Client: Which surface of the target does this minibinder cover? The target is the PhnA protein from Zooshikella.

Target sequence: MAKGFQRDVLRKQQLENFTRELVRRYSAQCELCGARKTKLTVFEVPPVSTEINIEHCILLCETCLQQISHPKLRNIDHWRCLATAVWSEHLAAQVMAVMLTRYFAKEYDWAANLEDTLYLSPEADQWLSEIESFV

Starting binder, 68 residues: GKSREEILEELEILLAAFANFQKNVENVVEDSKENGDPKALTKKKIENFLEYFELFTKKIQELLKELS

The predicted pose of the binder on its target:
């Protein structure tokens, strides 16, 4: 009964250990919107597996986290940052940015135009194919 | 207020993203040549590439103004 709760706490602690390495690799910023000097949380880009993997993790600010988790809070002006984020050198960040771009492309022309420019690597395509039901 | 160090870090990240955008365009052009697929390099896609090229240029200019 409490095993799932304790595992969730342990998982979050293990993810927090990735913060220093992610900052070293990609700077102390939100990897989607670029926010700096704010709380950054390690976020697992879907699909979330049983074992944690730093290669599937990005740093996000609270604004990005809340909007990803709560679709009704999504402010389309905030997500203008996707026009830059889809070109991230960090594969996990790119995948998350593309996933969000595809979500907004259903309603917004700028996102559809952005999606149209993409020529994704086989690795990004494979990752995206595994997350058909996100958002 | 951003510090000079913060602006330079932002510029480095932006330039890396711009390089990836440029590589993406190169891949589309090469794919169009190899496959002869009219959908790969349409007029609309070229217009979209130009729009994002201008966007990156404007962002770089904004950061350079902050350094001065």

Consultant: The binder's two helices lie across a patch formed by the target's Trp87 and the stretch from Asn113 to Tyr119. Near the start of helix 1, acidic side chains also reach the target's loop residues Ser27, Arg36 and Lys37. All the structures and effects on binding here are computer predictions, not measurements.

Client: What happens with the swaps N20A and K59F?

Consultant: The design ranks far lower than the starting binder, with no reliable placement on the target. Binder Asn20, on helix 1, normally rests against the target's Trp87 and hydrogen bonds to its backbone, which an alanine side chain cannot do. Binder Lys59, on helix 2, only grazes target Thr84. The lost bond is a plausible cause, but neither swap is isolated.

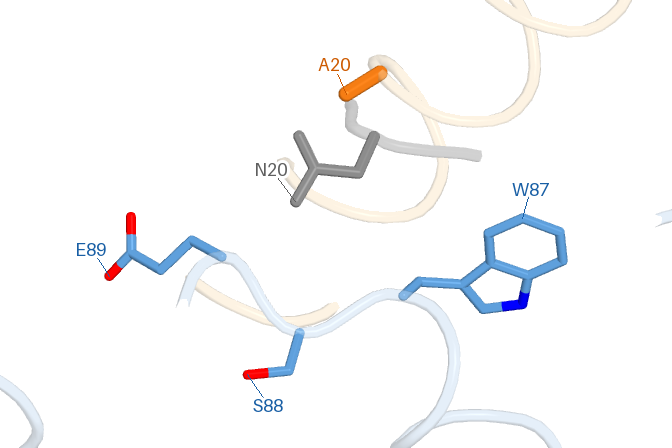
N20A is overlaid on the earlier pose beside target Trp87, Ser88 and Glu89, with the old side chain gray, the new one orange and the target's residues blue. Here and below, any dashes link polar atoms that lie close in one sampled model; only those that persist from model to model count as bonds in the text.

Client: How about E9T, L55F and F56L?

Consultant: Together they are computed to be strongly unfavorable, and the binding arrangement becomes uncertain. Binder Glu9 ordinarily hydrogen bonds to target Ser27 and forms a salt bridge with Arg36. On helix 2, Phe56 leans on target Trp87, while Leu55 hardly reaches target Ala83. Lost charge, lost aromatic packing or added bulk could each be responsible.

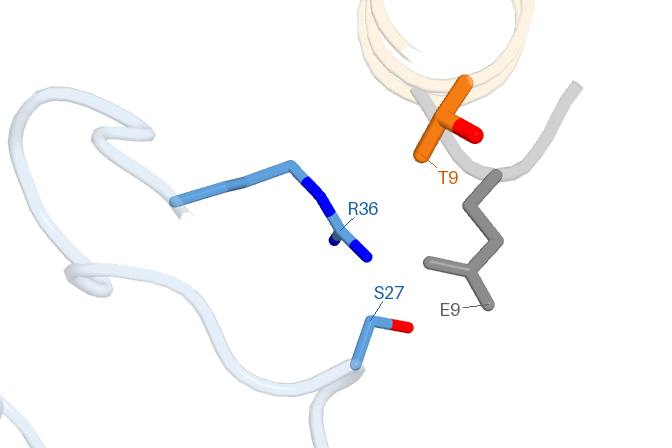
E9T is shown with target Ser27 and Arg36.

Client: And A17I, F21V and N48S?

Consultant: This design also ranks far lower, without a trustworthy pose. The binder's Ala17 and Phe21 both sit against target Trp87. Its Asn48 touches target Asn113 and Thr117 and hydrogen bonds to the Asn113 backbone. Isoleucine and valine branch close to the backbone and may fit this helix face poorly, while serine may be too short to replace asparagine.

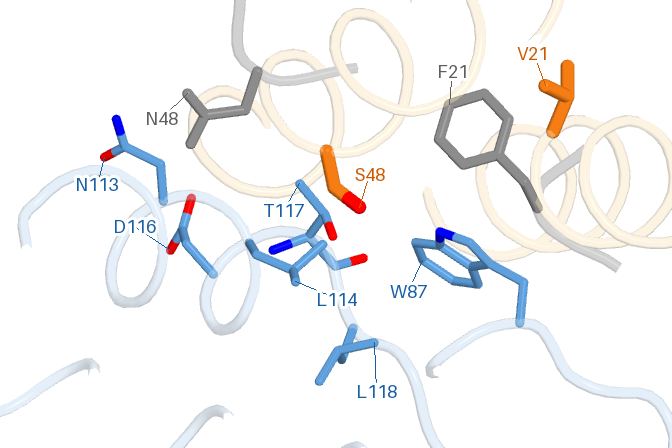
N48S and F21V are laid onto the earlier pose near target Trp87, Asn113 and Thr117.

Client: What does A17Q do alone?

Consultant: It ranks higher and becomes the working design, the one that further swaps build on. Alanine touches only the target's Trp87, whereas glutamine keeps that contact and extends to Thr84. Binder Lys59 now settles against that threonine too. A longer, flexible side chain with a polar tip seems to suit this polar edge beside the tryptophan.

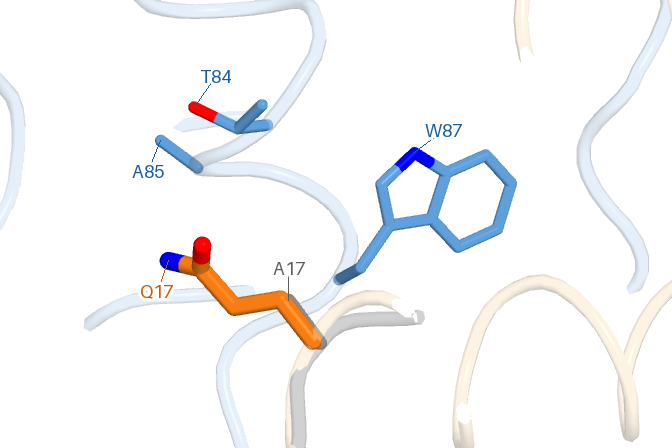
A17Q appears with target Thr84, Ala85 and Trp87.

Client: Where do K45F and L55D land?

Consultant: They rank far lower than the working design, and no dependable complex emerges. Binder Lys45, on helix 2, donates a hydrogen bond to the backbone of target Asp116, and a phenyl ring has no such donor. Binder Leu55 only skims target Ala83 and Thr84, so any harm from aspartate may come through the binder's own helix packing.

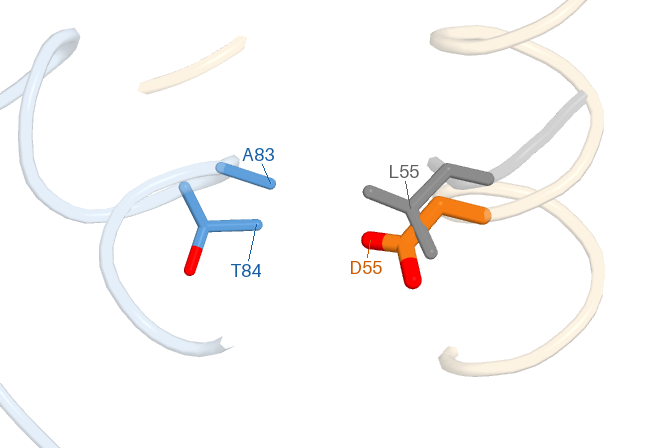
L55D is superimposed on the earlier pose by target Ala83 and Thr84.

Client: What about N24S with Y52L?

Consultant: The pair is computed to be favorable, and both swaps carry forward. On helix 1, Ser24 gives up asparagine's packing against target Leu118 and Tyr119, but still touches Trp87 and hydrogen bonds to the backbones of Thr117 and Tyr119. On helix 2, Leu52 keeps target Leu114 and Thr117 while trading Ala83 for Trp87, a sensible neighbor for a nonpolar side chain. Target Asp116 also gains a salt bridge from binder Lys45 and a hydrogen bond from binder Asn48. Neither swap can take the credit alone.

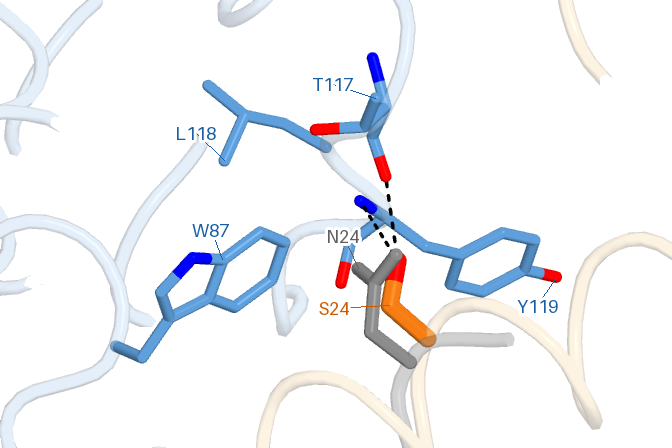
N24S is drawn among target Trp87, Thr117, Leu118 and Tyr119.

Client: How does E9L fare by itself?

Consultant: It ranks far lower, leaving the binder without a convincing position. Leucine can reproduce neither glutamate's hydrogen bond to target Ser27 nor its salt bridge with Arg36. As a lone swap, it suggests that this polar, positively charged corner prefers an acid to a greasy side chain.

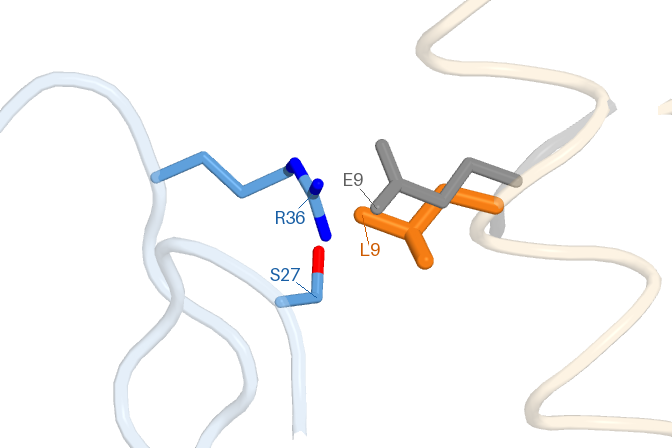
E9L is overlaid on the earlier pose next to target Ser27 and Arg36.

Client: What comes of F21Y, F49V and L52K?

Consultant: That combination is computed to be strongly unfavorable, and its pose is unresolved. In the working design, Phe21 meets target Trp87, Phe49 meets target Thr117, and Leu52 touches both of those plus target Leu114. Burying lysine's charge in this cluster is probably costly, though the added hydroxyl or the smaller valine may contribute.

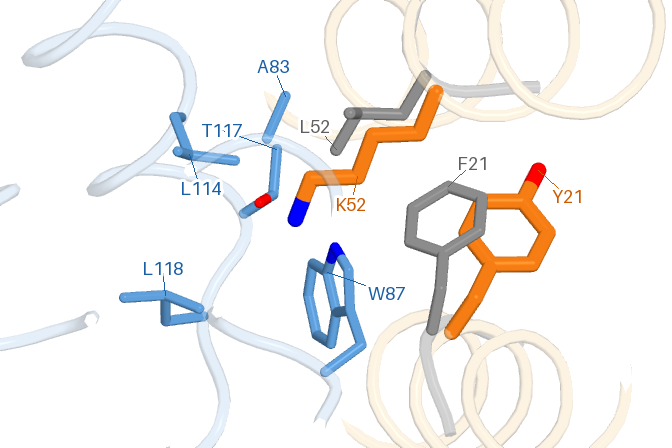
L52K and F21Y are placed on the earlier pose near target Trp87, Leu114 and Thr117.

Client: And E9D, E10D and N35K?

Consultant: This design ranks higher, so all three helix 1 swaps enter the working design. Binder Asp9 only brushes target Ser27 and Arg36, but Asp10 forms a salt bridge with that arginine, which Glu10 merely lay against. Binder position 35 has no lasting target contact either way. Elsewhere, the binder's Gly1, Glu6 and Ile13 gain contacts with target Lys37, Arg36 and Gln29 respectively, while its Val28 leaves target Tyr119. Negative charge near Arg36 may matter more than which residue supplies the bridge.

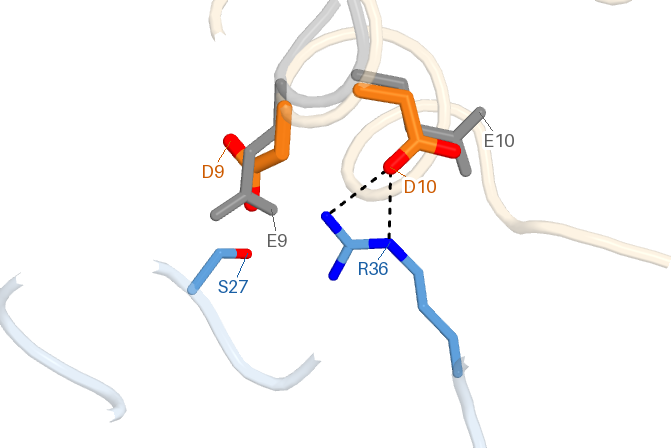
E9D and E10D are shown with target Ser27 and Arg36.

Client: What is the result for A16Q and L52Y?

Consultant: It ranks lower, so neither is kept. Binder position 16 rests on target Glu89 with either side chain. Binder Tyr52 retains target Leu114 and Thr117 and adds a hydrogen bond to the Trp110 backbone, but loses leucine's contact with Trp87. Tyrosine's hydroxyl may be awkward to accommodate despite that bond, although the glutamine could also be at fault.

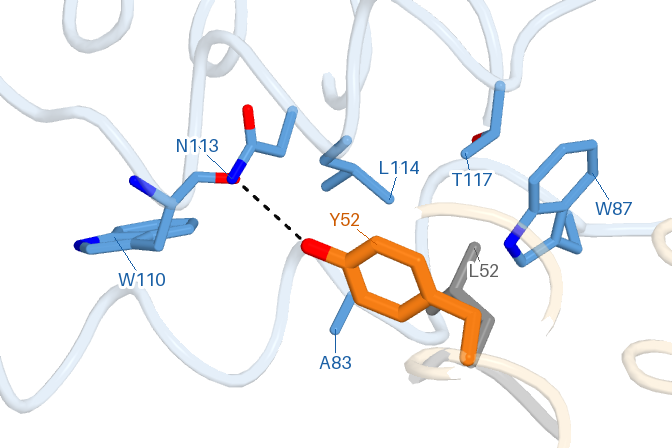
L52Y appears among target Trp87, Trp110, Leu114 and Thr117.

Client: How does E6D compare?

Consultant: It ranks about the same, and the binder keeps Glu6. The shorter acid still lies against target Arg36 and pairs with Lys37, so charge seems more important than reach here. The contacts made by binder Gly1 and Ile13 disappear without evident cost.

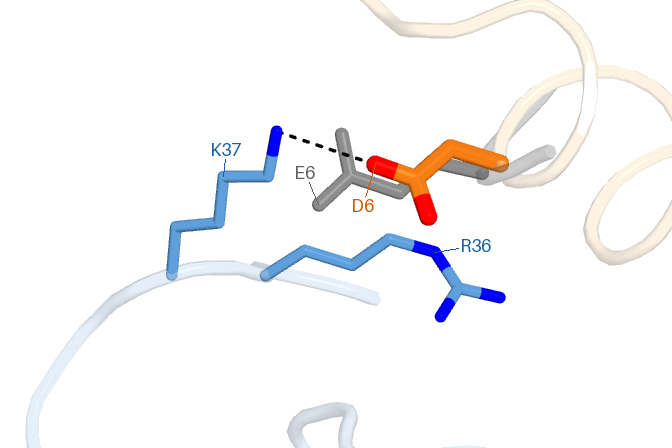
E6D is drawn beside target Arg36 and Lys37.

Client: What about S24A?

Consultant: The swap is computed to be roughly neutral, and serine stays. Alanine touches target Trp87 but drops the hydrogen bonds to the Thr117 and Tyr119 backbones. Binder Val28 regains target Tyr119, while the binder's Ile13 and Lys45 lose some packing. Those hydrogen bonds appear dispensable, and a small side chain may be enough.

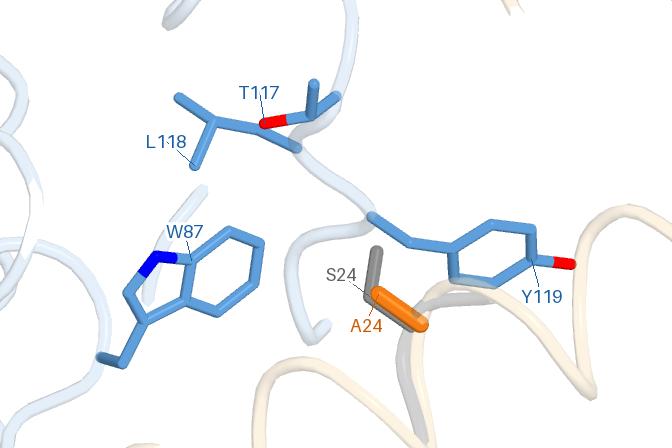
S24A is shown with target Trp87, Thr117, Leu118 and Tyr119.

Client: Where do Q17Y, F21L and N48D come out?

Consultant: They rank far lower, with no credible docking. In the working design, Gln17 hydrogen bonds to the backbone of target Thr84 and joins Phe21 against target Trp87, while Asn48 hydrogen bonds to target Asp116. An aspartate at 48 could repel that acid, and the other swaps could spoil the fit around the tryptophan.

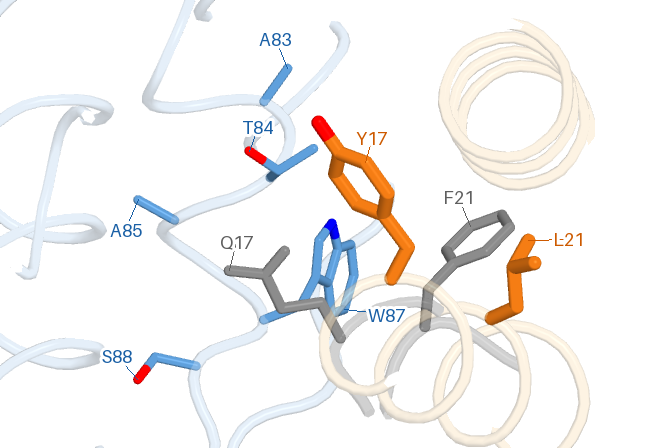
Q17Y and F21L are laid onto the earlier pose near target Thr84, Ala85 and Trp87.

Client: What happens with G1A and F49H?

Consultant: The design is computed to be strongly unfavorable. At the binder's tip, Ala1 preserves the backbone hydrogen bond to target Lys37. Binder His49, however, scarcely reaches target Thr117, where phenylalanine rested, and binder Lys45 loses its salt bridge, hydrogen bond and packing with target Asp116. That points toward the smaller, more polar histidine loosening helix 2 from the target, though the swap is not isolated.

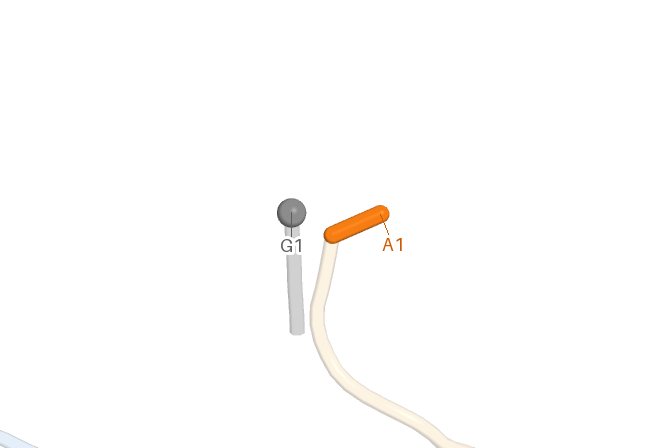
G1A is shown with no target residue near enough to draw.

Client: And E12R with N27R?

Consultant: The ranking is essentially unchanged, so neither is adopted. On helix 1, Arg12 makes a salt bridge with target Glu89, where Glu12 had no stable partner, and Arg27 lies on target Tyr119 as asparagine did. Binder Val28 regains that tyrosine, while binder Ile13 loses target Gln29. The new bridge brings no clear benefit, perhaps because water competes for it.

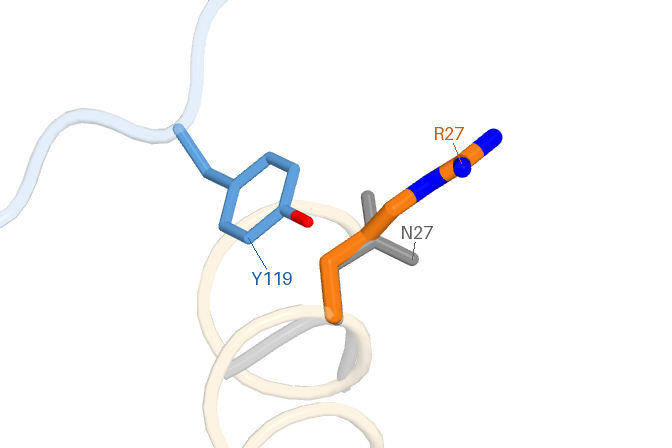
N27R appears beside target Tyr119.

Client: How does L52F do?

Consultant: It ranks about level, and leucine remains. Phenylalanine keeps target Leu114 and Thr117 and exchanges Trp87 for Ala83 and Asn113, while binder Ile13 slips off target Gln29. The site seems to accept either nonpolar shape, so touching Trp87 from here looks optional.

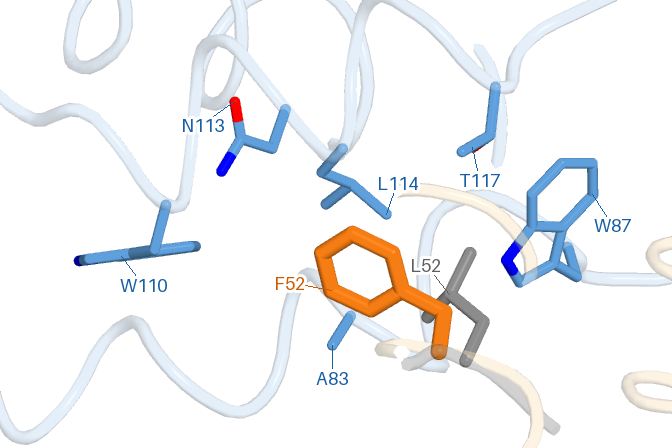
L52F is drawn among target Ala83, Trp87, Asn113, Leu114 and Thr117.

Client: What about N27R, S32Y and E66Q?

Consultant: These are computed to be about neutral and are not carried forward. Binder Arg27 again lies against target Tyr119, while binder positions 32 and 66 make no persistent target contact before or after. The binder's Gly1, Ile13 and Lys45 shed some contact without an apparent penalty.

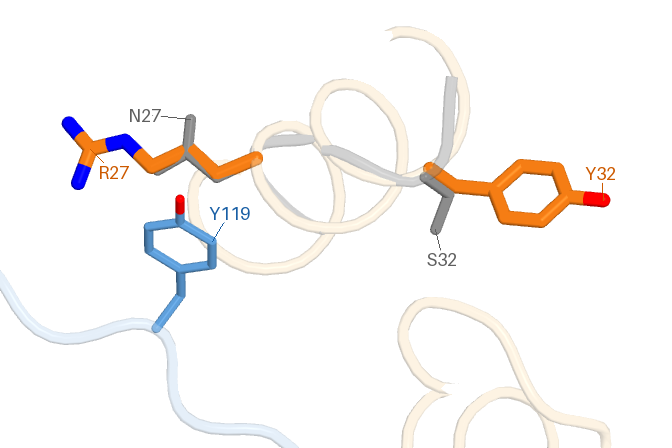
N27R and S32Y are shown with target Tyr119.

Client: Which design is best overall?

Consultant: The one carrying E9D, E10D, A17Q, N24S, N35K and Y52L. It ranks far higher than the starting binder, and its interface is predicted with confidence.

Final sequence: GKSREEILDDLEILLAQFANFQKSVENVVEDSKEKGDPKALTKKKIENFLELFELFTKKIQELLKELS

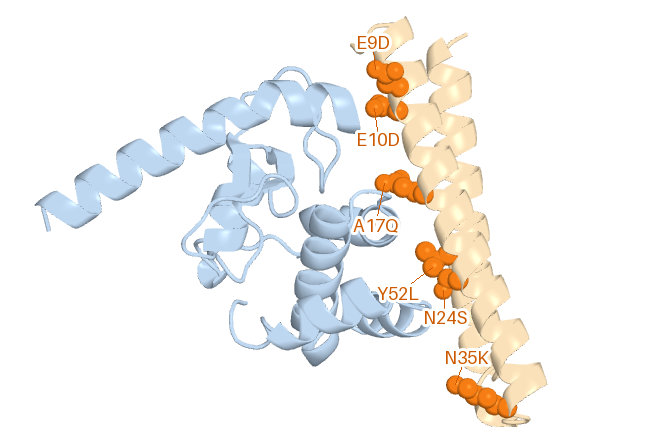
The whole final complex shows the target in pale blue and the binder in pale orange, with side chains that differ from the start as orange spheres.

Client: So what does this target want from a binder?

Consultant: The predictions favor surrounding the target's Trp87 with the binder's Gln17, Asn20, Phe21 and Phe56, plus a small residue at 24. Of these, Gln17, which also reaches target Thr84, has the only gain traced to a single swap. Along the target's Asn113 to Thr117 stretch, they favor binder Phe49, leucine or phenylalanine at 52, and Lys45 and Asn48 as polar partners for target Asp116. Near target Arg36 and Lys37, they favor acids at binder positions 6, 9 and 10. Binder positions 12, 27, 32 and 66 appear tolerant.

The clearest thing to avoid is leucine in place of the acid at 9. Other warnings come from combined swaps and are less certain: lysine or tyrosine at 52, an acid at 48, losing Asn20 or Lys45, and replacing the phenylalanines at 21, 49 or 56.